User: How can a small binder grip a surface where hydrophobic side chains lie among acids and bases? It has to cover the greasy parts without burying charges that have no partner. The target is a bacterial phosphoesterase, and the binder is a 77-residue helical miniprotein.

Target sequence: MKILVFSDSHRSRGDMIEAIDEQQPDQVIHLGDLITDAEELTYVYPRLPICMVPGNCDGWTTEPVKKLITLQGKTILLSHGHLWRVKGSYDAAIADARKAGADILLFGHTHRAYCQQLEDGLWVMNPGTSRSSYGTILIEGGEIQCSLTRLI

Starting binder: SLVDYIKERIEKNGGKPEGLDEQIDEIFKMDISSEKKERKIRYLLVLRRDEFSLDKNIEAFHEILDKVEEYFKHHHN

Model: The structures here are computed, and every statement about binding is a prediction drawn from a modelled interface, with nothing measured. The binder faces the target with helices 3 and 4. Each round mutates the best design so far, called the parent sequence, and is compared with it.

User: What does R42P do in helix 3?

Model: Binder Arg42 hydrogen-bonds to the backbone of target Tyr43 and rests against Val44 and Pro46, near the like charge of target Arg47. With proline, predicted binding is reduced, and no reliable pose emerges. Proline cannot replace that hydrogen bond and probably distorts the helix, so Arg42 stays.

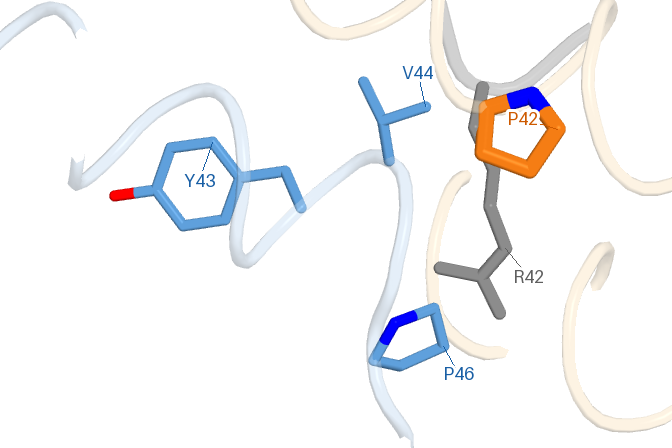
R42P is overlaid on the parent pose, with the old side chain gray, the new one orange, and target Tyr43, Val44 and Pro46 blue. In every panel, a dashed line is a polar contact in that particular model; the text goes by what most predictions agree on, which may be fewer bonds.

User: What about K36R with L47I?

Model: In helix 3, Lys36 has no lasting target contact and Leu47 grazes target Arg13. Predicted affinity increases, and this becomes the parent sequence. Arg36 just reaches target Asp21, Ile47 has no regular partner, and binder Glu38 loses its salt bridge to target Arg47. These contacts do not explain the gain.

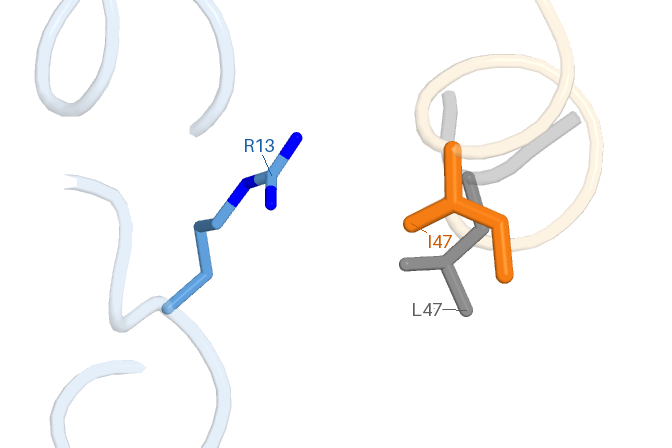
L47I is shown beside target Arg13.

User: And R39F together with V46Y?

Model: On helix 3, Arg39 forms a salt bridge with target Asp21 and leans on Tyr45, while binder Val46 meets target Glu40 and Tyr43. Predicted binding is greatly reduced, so the pair is dropped. The variant has no dependable pose. Two new rings may crowd the interface, though their effects cannot be separated.

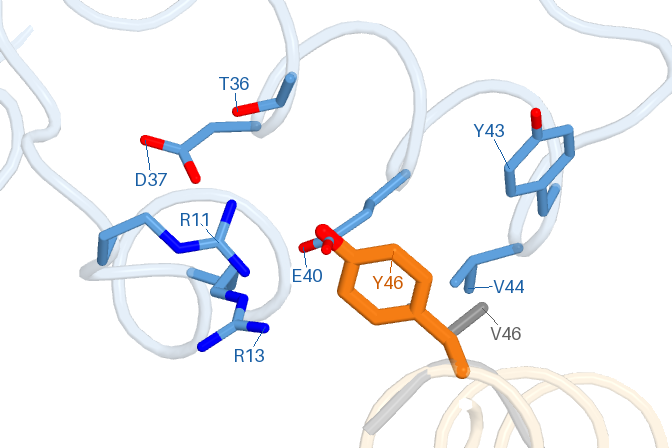
V46Y is overlaid on the parent pose near target Arg13, Glu40, Tyr43 and Val44.

User: How does R36K with Y43E fare?

Model: Binder Arg36 brushes target Asp21, and the binder's own Tyr43, in helix 3, covers target Ile17 and Val44. Predicted affinity decreases, and the parent sequence stands. Lys36 loses the light contact, while Glu43 still meets both hydrophobic residues. Placing a carboxylate against them is plausibly costly, but either mutation could contribute.

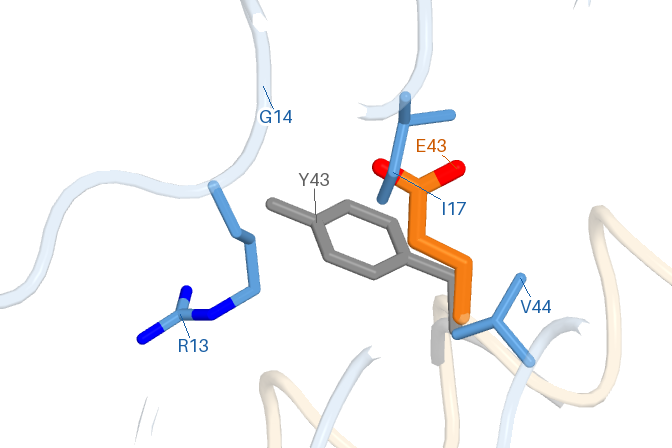
Y43E is shown with target Arg13, Gly14, Ile17 and Val44.

User: Suppose the mutations are Y43M and F52Y.

Model: Binder Tyr43 lies on target Ile17 and Val44, whereas Phe52, further along helix 3, has no steady partner on the target. Predicted binding is reduced, and neither mutation is kept. Met43 retains both contacts and Tyr52 gains none, leaving the cause unclear.

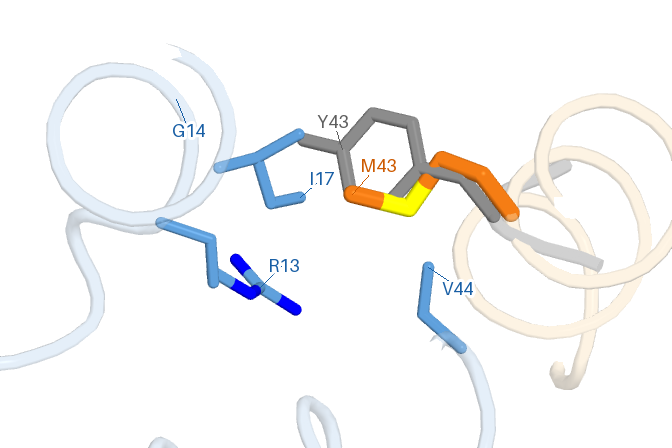
Y43M appears beside target Arg13, Gly14, Ile17 and Val44.

User: What happens with Y43E and H62I?

Model: Binder Tyr43 covers the same hydrophobic pair, and His62 in helix 4 touches target Tyr43. Predicted affinity decreases sharply, and the variant is set aside without a trustworthy pose. It may suffer from disturbing two patches at once, putting charge on one and removing a ring from the other.

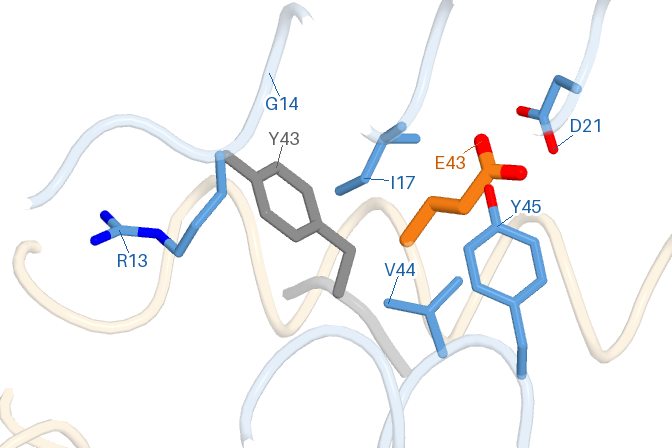
Y43E is shown near target Ile17, Asp21, Val44 and Tyr45.

User: What about R49N and F61M?

Model: Arg49 in helix 3 forms a salt bridge with target Glu40, and Phe61 in helix 4 sits against target Tyr43. Predicted binding is essentially unchanged, so the parent sequence is retained. Asn49 hydrogen-bonds to Glu40 and Met61 still meets the tyrosine, although binder Tyr43 loses target Val44. Each replacement seems to do a similar job to the original.

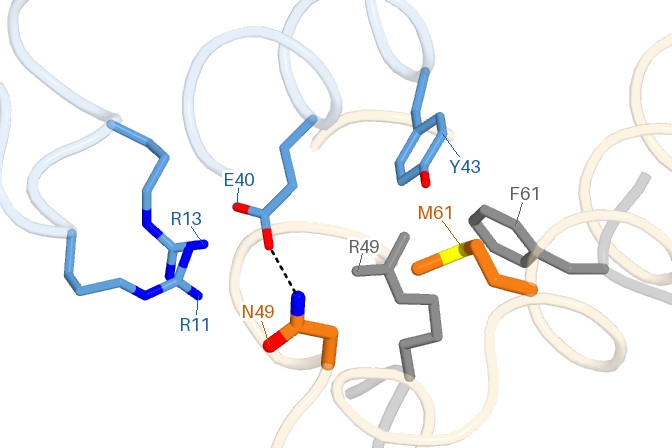
R49N and F61M are shown with target Arg11, Arg13, Glu40 and Tyr43.

User: And R39M with L65F?

Model: Binder Arg39 engages target Asp21 and Tyr45, while Leu65 in helix 4 adjoins target Tyr43. There is a large decrease in predicted affinity, and both mutations are discarded. No convincing pose remains. Phenylalanine may be too bulky beside the tyrosine, but this round does not isolate it.

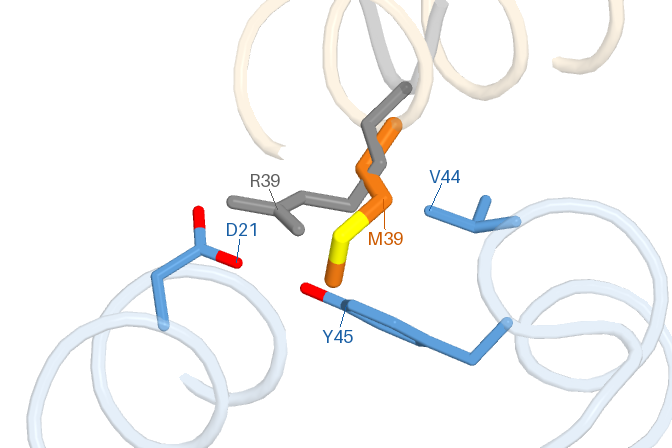
R39M appears with target Asp21, Val44 and Tyr45.

User: What does E69K do alone?

Model: Glu69 in helix 4 only skims target Arg47. Predicted binding is strongly reduced, so glutamate stays. The binder cannot be placed with confidence. Reversing the charge near an arginine probably creates repulsion, which needs no close contact to matter.

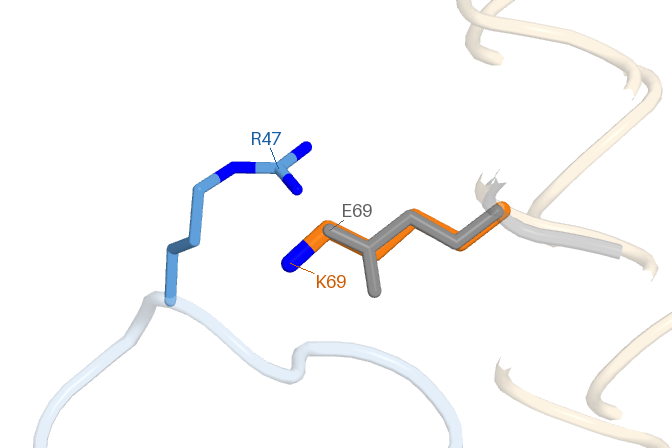
E69K is overlaid on the parent pose beside target Arg47.

User: How about Y43M with D50S?

Model: Binder Tyr43 contacts target Ile17 and Val44, and Asp50 in helix 3 has no persistent target contact. Predicted binding is about unchanged, and the parent sequence carries on. Met43 keeps both contacts while Ser50 adds none. Methionine thus looks tolerable, hinting that F52Y caused the earlier loss, unless D50S compensates here.

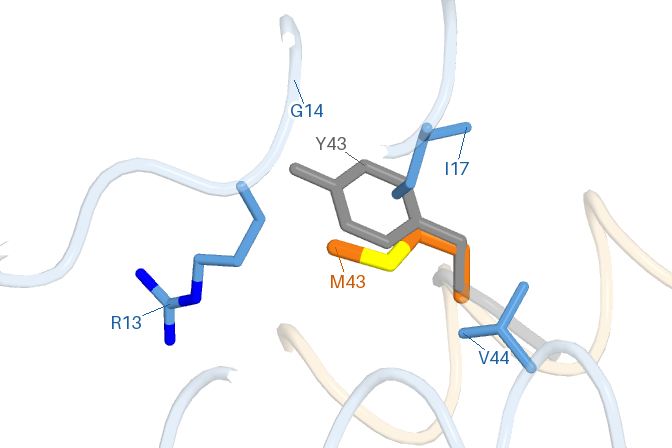
Y43M is drawn with target Arg13, Gly14, Ile17 and Val44.

User: What follows from R39N?

Model: Binder Arg39 pairs with target Asp21 and lies against Tyr45. Predicted binding is improved, and Asn39 joins the parent sequence. It keeps the Tyr45 contact and gives up the salt bridge, while binder Glu35 and Glu38 both gain salt bridges to target Arg47. The shorter, neutral side chain may let this part of helix 3 settle nearer that arginine.

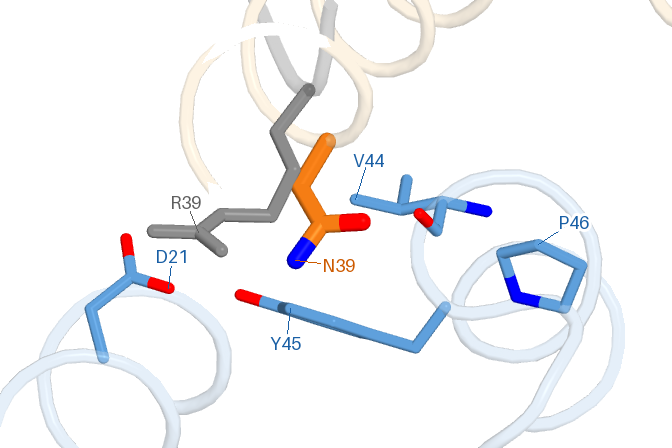
R39N is shown with target Asp21, Val44, Tyr45 and Pro46.

User: And V46W?

Model: Binder Val46 fits against target Glu40 and Tyr43. Predicted affinity decreases steeply, and valine is retained. No credible pose is found. Together with the round containing V46Y, this suggests too little room for a large aromatic side chain.

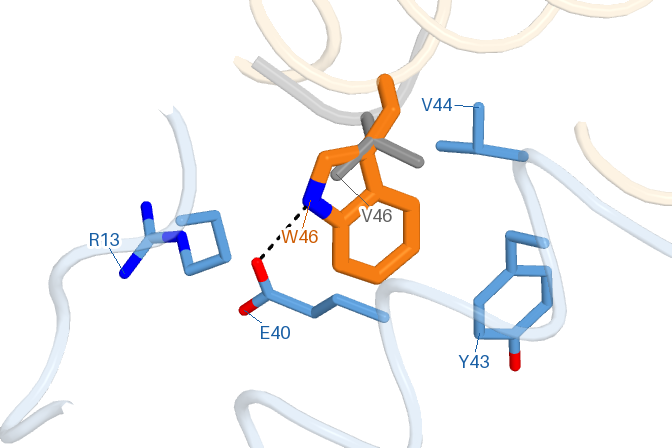
V46W appears among target Arg13, Glu40, Tyr43 and Val44.

User: What about I47L with K67R?

Model: Neither Ile47 in helix 3 nor Lys67 in helix 4 consistently touches the target. Predicted binding is reduced, so the parent sequence holds. The replacements make no lasting contacts either, and the interface offers no explanation.

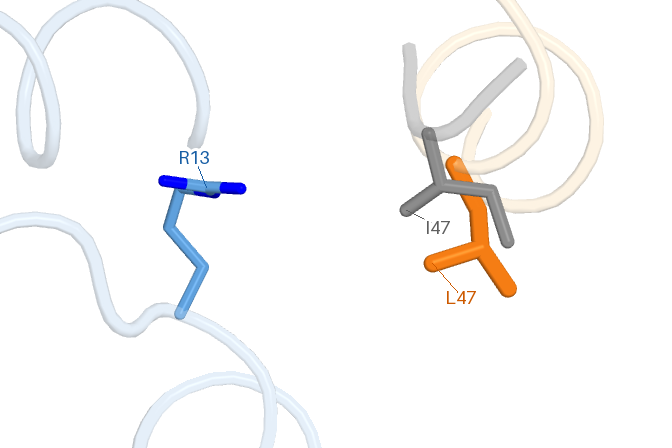
I47L is shown near target Arg13.

User: How do E35Q and E38K fare together?

Model: Both helix 3 glutamates form salt bridges with target Arg47. Predicted binding is greatly reduced, and the glutamates stay. The variant lacks a reliable pose. Neutralizing one acid and reversing the other probably turns attraction into repulsion, though each mutation's share is unknown.

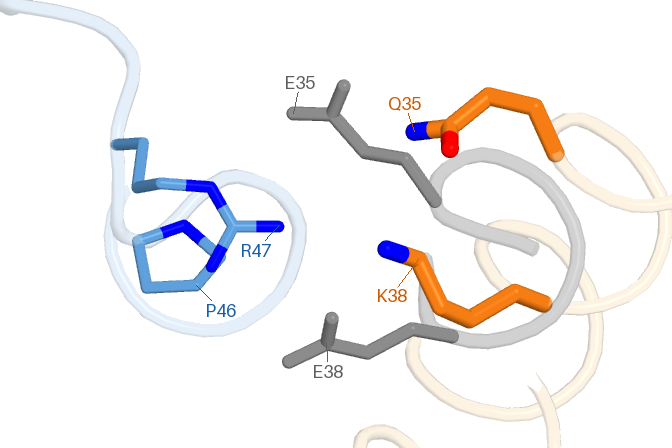
E35Q and E38K are shown with target Pro46 and Arg47.

User: What does I47L do by itself?

Model: Binder Ile47 has no regular target partner. The swap leaves predicted binding roughly unchanged and is not adopted. Leu47 finds no stable contact either. This points to K67R as the liability in the earlier pair, at least alongside leucine.

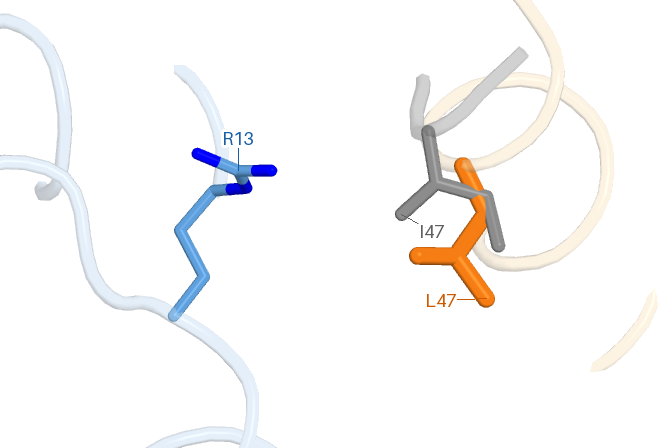
I47L is drawn beside target Arg13.

User: And F61Y?

Model: Binder Phe61 rests against target Tyr43. Predicted affinity decreases markedly, so phenylalanine remains. Tyr61 still touches that ring, but binder Val46 and His62 both lose contact with it. The added hydroxyl may need room or a polar partner, shifting the surrounding cluster in a way that flexible, nonpolar methionine does not.

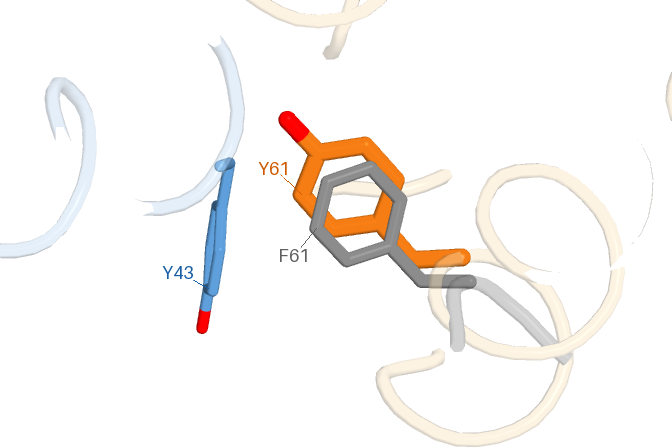
F61Y is shown with target Tyr43.

User: What happens with Y43A and I47L?

Model: Binder Tyr43 covers target Ile17 and Val44, while Ile47 has no sustained target contact. Predicted affinity increases, and both mutations enter the parent sequence. Ala43 touches the pair lightly, and Leu47 now lies against target Ile17. Binder Glu35 adds packing against target Arg47, though binder Val46 loses target Tyr43. Since I47L alone is neutral, alanine appears to make the difference, perhaps by letting the helix approach until leucine can reach.

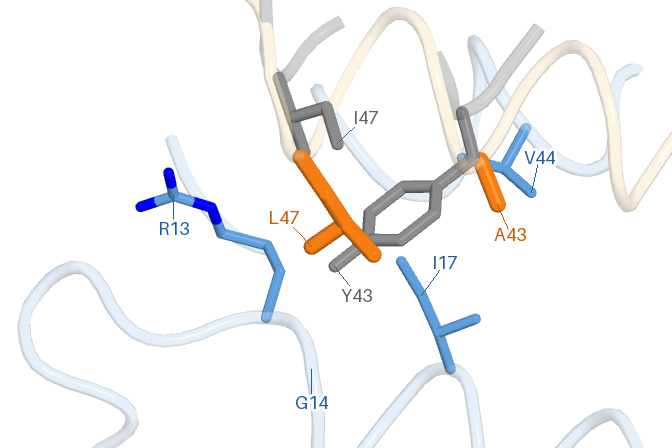
Y43A and I47L appear with target Arg13, Gly14, Ile17 and Val44.

User: What about D21E with R49N?

Model: The binder's own Asp21, in helix 2, makes no enduring target contact, and its Arg49 pairs with target Glu40. Predicted binding is improved, and both mutations are carried forward. Glu21 still has no target partner, Asn49 lightly meets target Arg13 and Glu40, and the backbone of binder Val46 gains a hydrogen bond to Arg13. Removing an arginine may let Arg13 approach, but R49N with F61M gives no gain in an earlier parent, so the credit is uncertain.

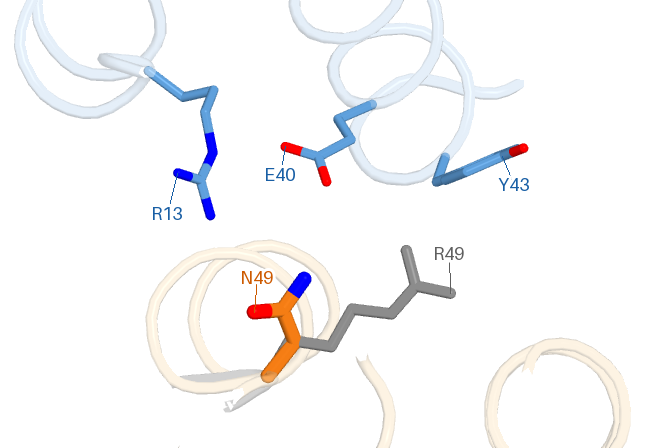
R49N is shown with target Arg13, Glu40 and Tyr43.

User: Which design comes out best overall?

Model: It is the product of that round: SLVDYIKERIEKNGGKPEGLEEQIDEIFKMDISSERKENKIRALLVLRNDEFSLDKNIEAFHEILDKVEEYFKHHHN

It differs from the start by D21E, K36R, R39N, Y43A and R49N, with position 47 back to leucine. Its predicted binding is greatly improved over the start, and its interface is modelled with confidence.

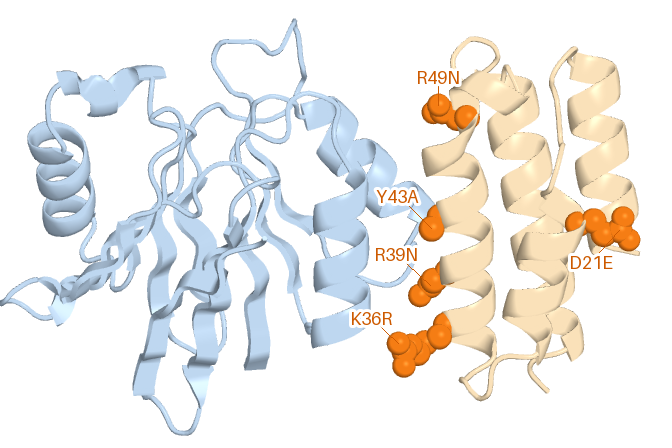
The final complex shows the target in pale blue and the binder in pale orange, with side chains that differ from the start as orange spheres.

User: So what does this target want from a binder?

Model: The predictions favor compact side chains along the middle of helix 3. Binder Ala43 covers target Ile17 and Val44, Val46 meets target Glu40 and Val44 while its backbone bonds to Arg13, and Leu47 lies against target Arg13 and Ile17. Short, neutral Asn39 suits target Tyr45, and position 49 can do without its salt bridge. On helix 4, Phe61, His62 and Leu65 gather around target Tyr43.

Polar contacts surround this center in the model. Binder Glu35 and Glu38 pair with target Arg47, and Arg42 bonds to the backbone of target Tyr43. Target Asp21 takes a salt bridge from binder Lys40 and a backbone hydrogen bond from binder Arg36, which also touches target Gln24.

In the binder, the predictions disfavor proline at 42, large rings at 46, tyrosine at 61 and lysine at 69. On the evidence of paired mutations, they also disfavor glutamate at 43 and loss of the acids at 35 and 38. Overall, they favor a close, modestly sized nonpolar center, with negative charge facing target Arg47.